Researcher: The target is a bacterial DUF1425 domain-containing protein: MNKGLVLACLLLGLSACAPHTGGIMISSTGEVRVDNGSFHSDVDVSAVTTQAEAGFLRARGTIISKSPKDQRLQYKFTWYDINGATVEDEGVSWKSLKLHGKQQMQVTALSPNATAVRCELYVREAISN

The starting nanobody, numbered sequentially along its chain, is: QVQLVESGGGLVQAEGSLRLSCLVSGDFGGYLSMGWYRQAPGKQREFVARIAFSGSTYYADSVRGRFTISKDNSKKTLYLQMGSLQPEDTAVYYCRLISFRDYWGQGTQVTVSS

This is the structural model for those sequences.
Amino acid sequence: MNKGLVLACLLLGLSACAPHTGGIMISSTGEVRVDNGSFHSDVDVSAVTTQAEAGFLRARGTIISKSPKDQRLQYKFTWYDINGATVEDEGVSWKSLKLHGKQQMQVTALSPNATAVRCELYVREAISN
Amino acid sequence: QVQLVESGGGLVQAEGSLRLSCLVSGDFGGYLSMGWYRQAPGKQREFVARIAFSGSTYYADSVRGRFTISKDNSKKTLYLQMGSLQPEDTAVYYCRLISFRDYWGQGTQVTVSS
């Protein structure tokens, strides 16, 4: 009985008892968060860098497939000012990306305005809807 | 389904204090930070305070030193302790959970009378 519950819990964890997408976040200051180890076995993300561009910041990151299969992903950059406030974050949409197996792709974004000083790149499994 | 429910708003006199609470329910997976935002009539919603998963806290200049953000993970609750309240703090206050999905509460009204 207890062994069956443990197995069910493991299966439920893998089969998403919670209807949420696995994801990776990397910040321009080097912070990393992984929400799903299975996702991270298939996808990696490079260090995120920023570069000044006409008073704004240009962010760059590389999304890397570690799987031989095609993957449907979404990504988003979020931006923060010197106080740690989000910068125009409510208007930023997730962008779609398809990676062929073992492929990698650089993604970029320009900060929404001149107050941004750092960002976070979020990469997730594509969400229906 | 994830829900964020704010409470603790109300009417208070200037220089008074209030404590807002935000109860998080449902299965939201991991999160990166939680925060409070506010919207006064006729204005855009603005940042108030944020607490990162690590415990680091961030404040808008207008509230730094007067407001304190905190969380209680065992109760799944985010708090905003608001002291030295002024009429310009009058707004609807919203709880936000920043994750691989974006979650917002319904808001709670805070009114500071002079």

Modeller: All structures and binding effects here are predictions from computer-built interfaces, not measurements.

Researcher: What do R to E at position 50 in the binder's CDR2 and R to K at position 96 in CDR3 do?

Modeller: The modelled interaction gets much weaker. R50 originally rests against target Y80 and hydrogen-bonds to the target's G84 backbone, while R96 forms a salt bridge with target D89. The shorter replacements may not reach these partners, but the variant cannot be placed reliably. The starting design remains the running best.

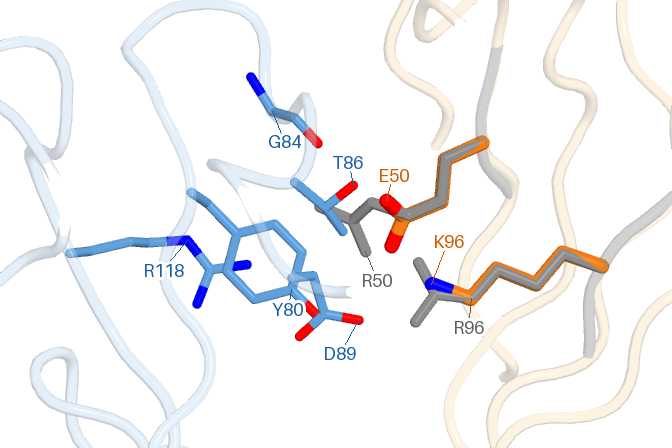
R to E at position 50 and R to K at position 96, overlaid on the earlier pose, with old side chains gray, new ones orange, and target residues including Y80, G84 and D89 blue. Only one of the repeated predictions is pictured each time, with dashes for its possible hydrogen bonds; the text goes by what most predictions agree on, which may be fewer bonds.

Researcher: And D to R at position 27 in CDR1, with F to S at position 100 in CDR3?

Modeller: That is a far poorer predicted binder, with no dependable pose. D27 only grazes target H20, whereas F100 lies against target G23, I24, M25, D35 and Y122. Serine probably cannot cover that surface, though neither mutation is isolated.

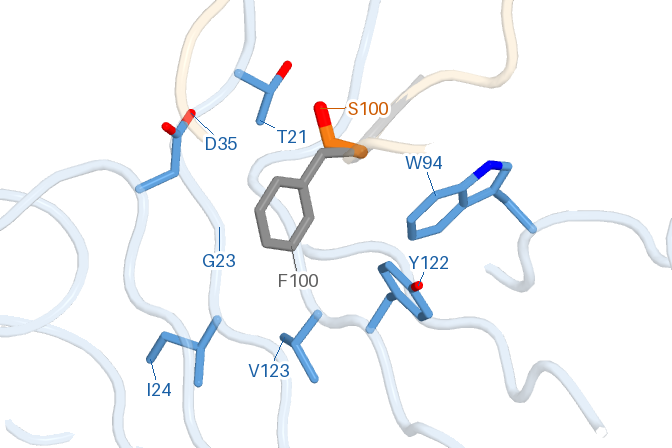
F to S at position 100, overlaid on the earlier pose beside target G23, I24, D35 and Y122.

Researcher: What about L to F at position 32 in CDR1 and Y to R at position 59 in CDR2?

Modeller: The predicted effect is negative. Phenylalanine meets target M25, R33 and Y122 as leucine does, and position 59 still only skims target N83. The contacts don't explain the decline.

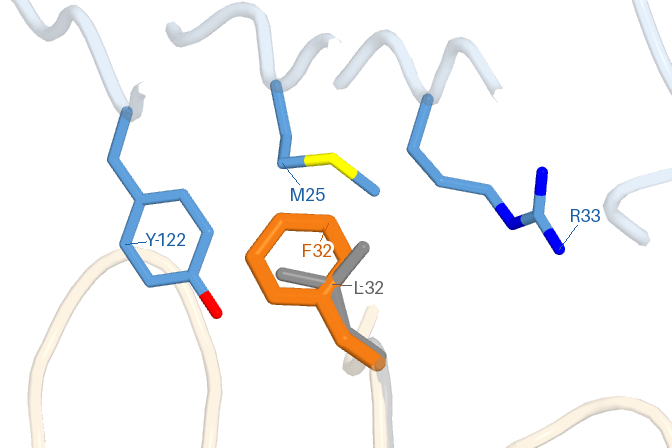
L to F at position 32, with target M25, R33 and Y122.

Researcher: How about R to K at position 50, plus R to G at position 101 in CDR3?

Modeller: They are predicted to destabilize the complex greatly, and no clear pose emerges. Lysine keeps the charge but lacks arginine's flat guanidinium group, which may suit target Y80 and G84. Glycine removes the side chain lying against target I127. Either loss could matter.

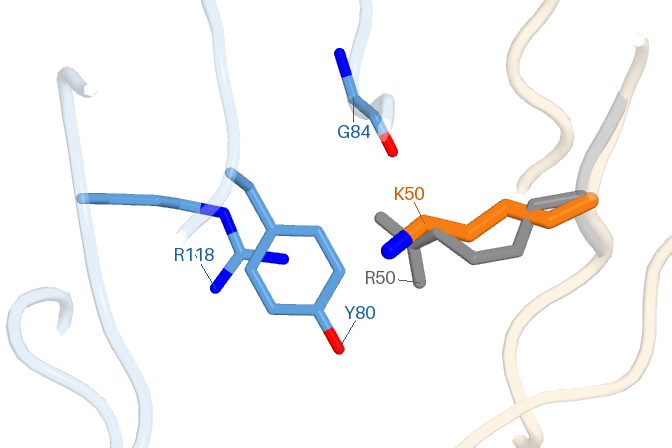
R to K at position 50, overlaid on the earlier pose near target Y80, G84 and R118.

Researcher: What follows from G to R at position 30 in CDR1 and S to G at position 99 in CDR3?

Modeller: The modelled interaction gets stronger, making this the running best. Position 30 loses its backbone hydrogen bond to target D35, and G99 brushes target W94 as well as Y122. Meanwhile, binder D102 gains a salt bridge to target K76 and a hydrogen bond to target W94. Glycine may let CDR3 settle differently, but the credit belongs to the pair.

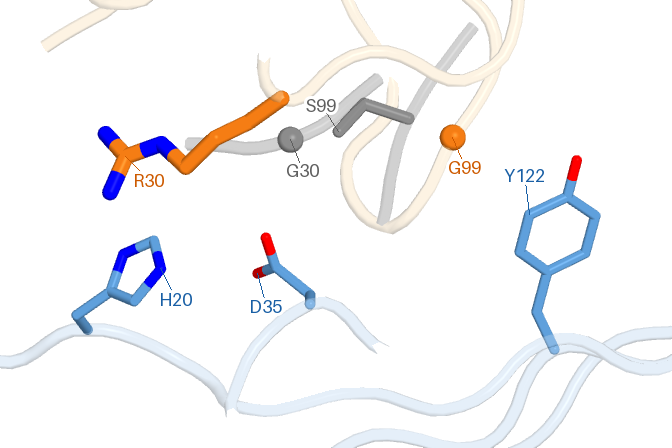
G to R at position 30 and S to G at position 99, with target H20, D35 and Y122.

Researcher: From there, what about R to S at position 30 and I to N at position 98 in CDR3?

Modeller: This variant is expected to be a weaker binder. S30 hydrogen-bonds to target D35, and N98 exchanges isoleucine's faint contact with target Y80 and T86 for a hydrogen bond to target K76. The new bonds may not repay the cost of pulling polar groups from water.

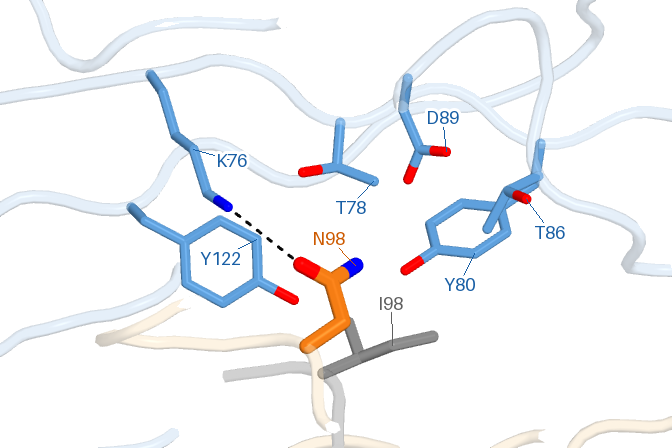
I to N at position 98, with target K76, Y80 and T86.

Researcher: And R to W at position 96 alone?

Modeller: The predicted effect is strongly negative, leaving the pose unresolved. R96 pairs with target D89, despite the target's positive K76 nearby. Bulky, neutral tryptophan cannot make that salt bridge, which plausibly explains the loss.

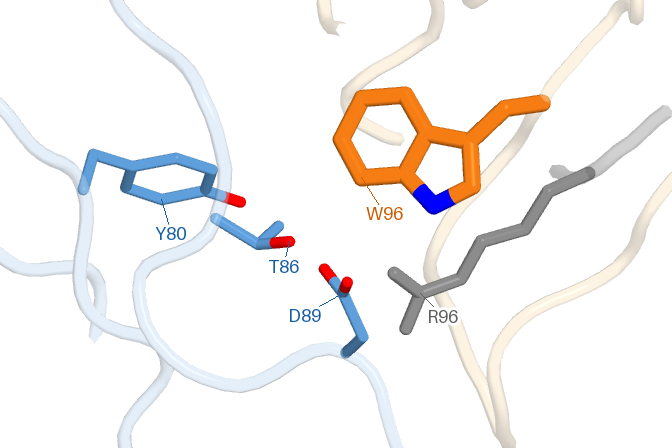
R to W at position 96, with target Y80, T86 and D89.

Researcher: What does I to V at position 98 do?

Modeller: The modelled interaction is essentially unchanged, so the running best keeps isoleucine. Light contact with target Y80 and T86 becomes light contact with target K76 and Y122. Binder R30 gains a salt bridge to target D35 and binder R96 is no longer close to K76, without net benefit.

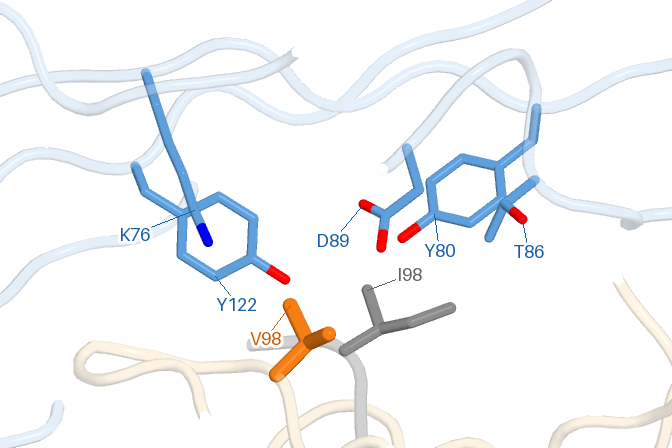
I to V at position 98, with target K76, Y80, T86 and Y122.

Researcher: And R to S at position 30 by itself?

Modeller: The predicted effect is neutral, and R30 stays. Serine touches and hydrogen-bonds to target D35, where arginine has no consistent partner. This points to N98 as the cause of the earlier decline with S30.

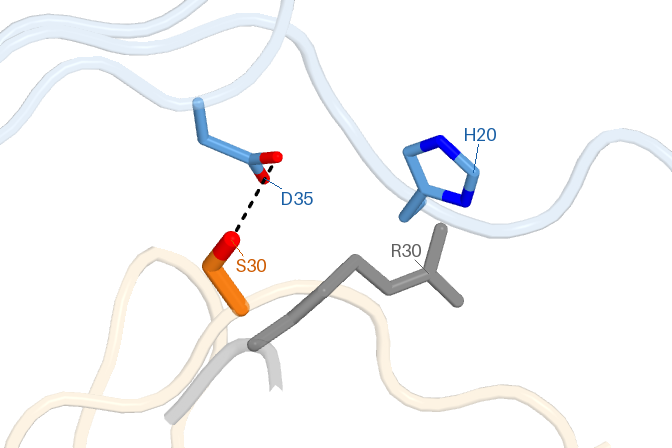
R to S at position 30, with target H20 and D35.

Researcher: What about R to Y at position 96 and D to G at position 102, both in CDR3?

Modeller: The variant is a much poorer predicted binder and has no trustworthy pose. It removes the charges that pair with target D89 and K76, along with the side chain bonding to target W94, probably stripping this polar patch of its partners.

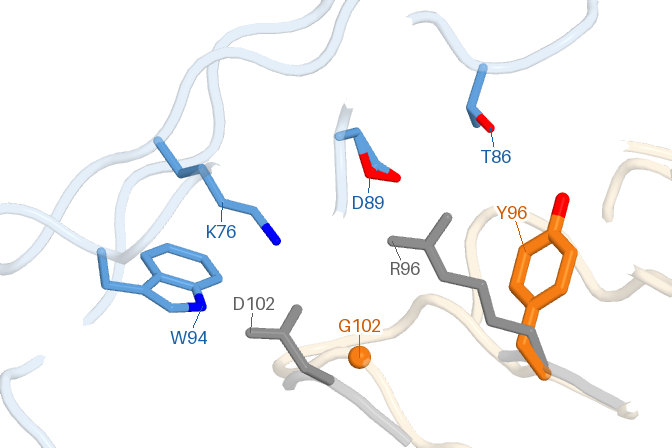
R to Y at position 96 and D to G at position 102, overlaid on the earlier pose near target K76, D89 and W94.

Researcher: How do I to P at position 98 and R to K at position 101 fare?

Modeller: The modelled interaction weakens sharply, and the binder's placement is uncertain. I98 only brushes target Y80 and T86, as R101 does target W94, R124 and I127, so lost contacts explain little. Proline might distort the loop, but lysine could also contribute.

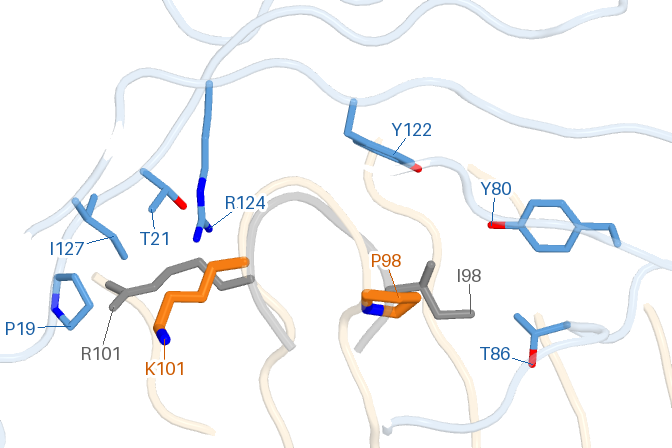
I to P at position 98 and R to K at position 101, with target Y80, T86, R124 and I127.

Researcher: And R to Y at both positions 30 and 96?

Modeller: A far weaker binder is expected, with no settled pose. R30 has no lasting contact to lose, while tyrosine at 96 cannot form the salt bridge to target D89. That fits the result with tryptophan there, although Y30 is not cleared.

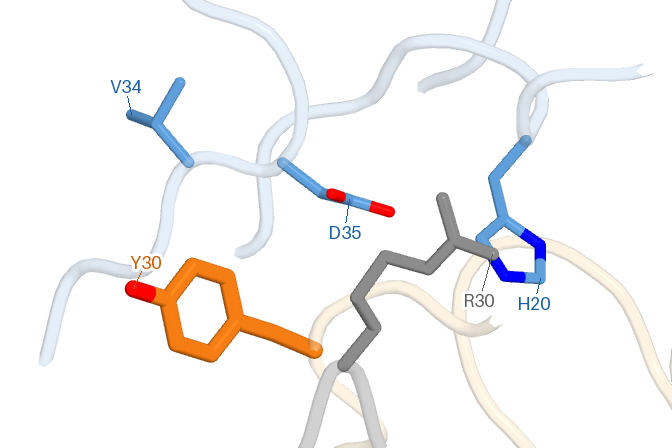
R to Y at position 30, with target H20, V34 and D35.

Researcher: What does D to L at position 102 do?

Modeller: It is predicted to destabilize the complex severely, and no reliable arrangement appears. Leucine is roughly aspartate's shape but can neither pair with target K76 nor accept a hydrogen bond from target W94, suggesting that the carboxylate matters.

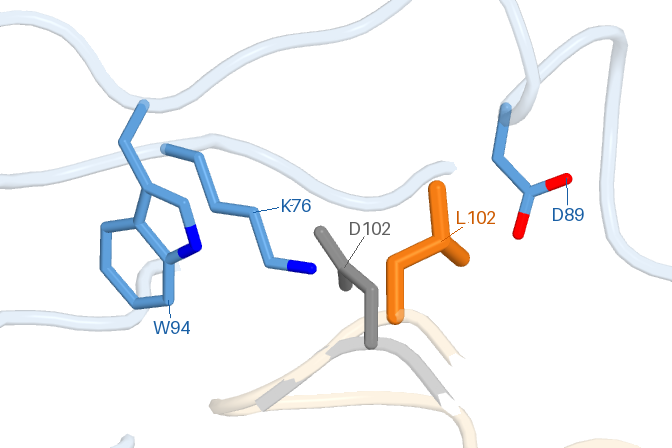
D to L at position 102, with target K76, D89 and W94.

Researcher: And I to W at position 98?

Modeller: The modelled interaction gets much stronger, and this becomes the running best. Where isoleucine hardly reaches target Y80 and T86, tryptophan hydrogen-bonds to the first and rests against the second. Its large indole ring probably fills spare room while supplying a hydrogen-bond donor.

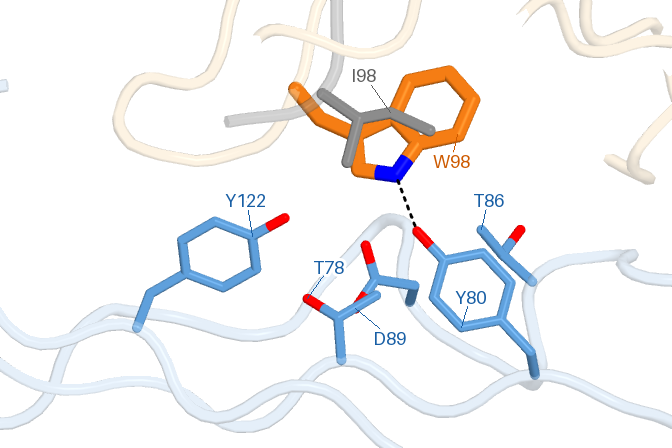
I to W at position 98, with target T78, Y80 and T86.

Researcher: What about Y to F at position 31 and S to D at position 33, both in CDR1?

Modeller: The predicted effect is positive, so both join the running best. F31 keeps tyrosine's contacts with target R33 and D35, and binder D33, like serine, only grazes target Y80. Binder Y58 gains contact with target N83, but the local contacts don't reveal which mutation helps.

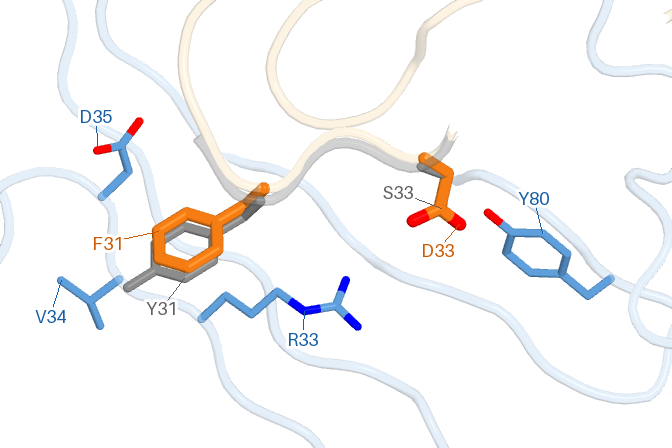
Y to F at position 31 and S to D at position 33, with target R33, D35 and Y80.

Researcher: How about Y to L at position 58 in CDR2 and D to E at position 102?

Modeller: This is expected to be a much weaker binder. L58 still meets target N83 and G84, adding A85. E102 keeps the salt bridge to target K76 but loses the bond to target W94 and approaches the target's negative D89, perhaps because it is longer. Binder R50 also loses its packing against target Y80, and binder D61 its hydrogen bond to target N83. Either mutation could be responsible.

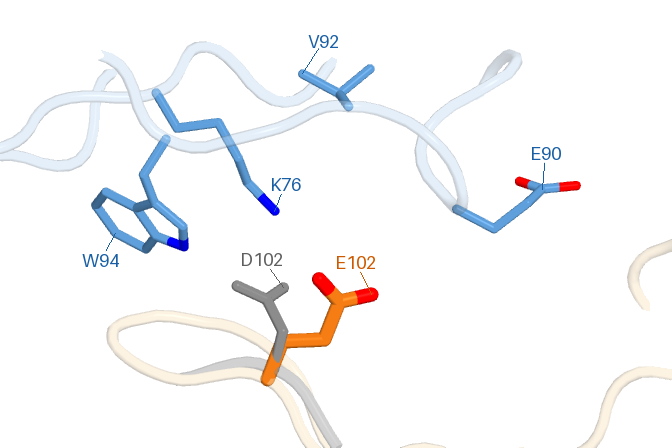
D to E at position 102, with target K76, E90 and W94.

Researcher: And D to S at position 33 with F to Y at position 100?

Modeller: The predicted effect is heavily negative, with no convincing pose. D33 has only marginal contact with target Y80, whereas F100 nestles among target G23, I24, M25, R33, D35 and Y122. An added hydroxyl may not fit there, though the return to serine may also cost something.

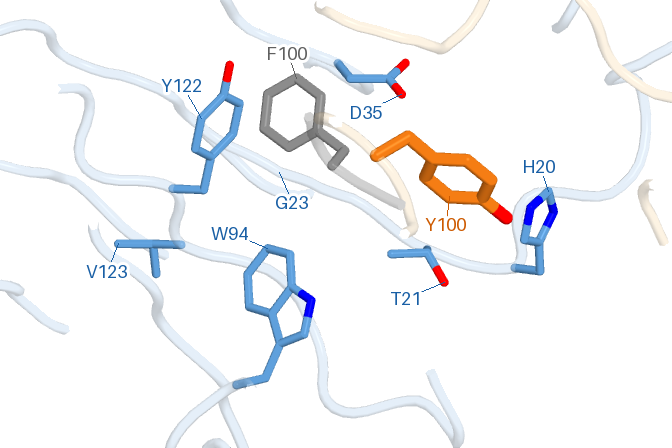
F to Y at position 100, overlaid on the earlier pose near target G23, D35 and Y122.

Researcher: What do W to H at position 98 and R to H at position 101 do?

Modeller: They give a far poorer predicted binder. H98 hydrogen-bonds to target T78 and D89 and lies against T78 and Y122, giving up tryptophan's hold on target Y80 and T86. Position 101 shifts from target I127 to T21, and binder Y58 loses its packing with target N83. The smaller ring at 98 may fill the site less well, but the two effects are not separated.

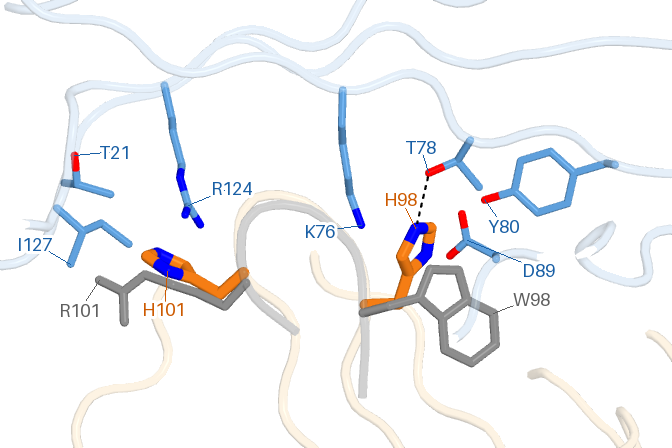
W to H at position 98 and R to H at position 101, with target T21, T78, Y80, D89 and I127.

Researcher: Which design is best overall?

Modeller: The one carrying R30, F31, D33, W98 and G99, a far better predicted binder than the start, with a confidently modelled interface: QVQLVESGGGLVQAEGSLRLSCLVSGDFGRFLDMGWYRQAPGKQREFVARIAFSGSTYYADSVRGRFTISKDNSKKTLYLQMGSLQPEDTAVYYCRLWGFRDYWGQGTQVTVSS

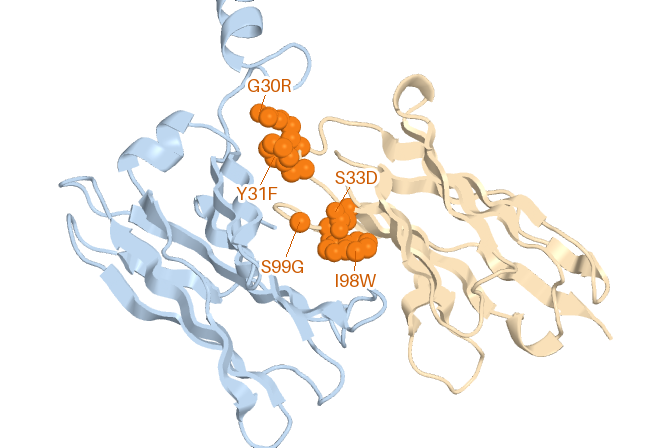
The final complex, with the target pale blue, the binder pale orange and side chains that differ from the start as orange spheres.

Researcher: What does this target want from a binder?

Modeller: The predictions favor a CDR3 with arginine at 96 for target D89, aspartate at 102 for target K76 and W94, and tryptophan at 98 for target Y80 and T86. Single mutations support all three. Paired mutations suggest keeping phenylalanine at 100 against the target surface around M25 and Y122, and arginine at 50 beside target Y80 and G84. Binder aromatics F31, F53 and Y58 extend the interface over target R33, D35, N83 and G84, while position 30 accepts arginine or serine.

The predictions disfavor neutral replacements at 96 or 102 and asparagine at 98. Less certainly, they warn against proline or histidine at 98, and against seemingly mild swaps to K50, Y100 or E102.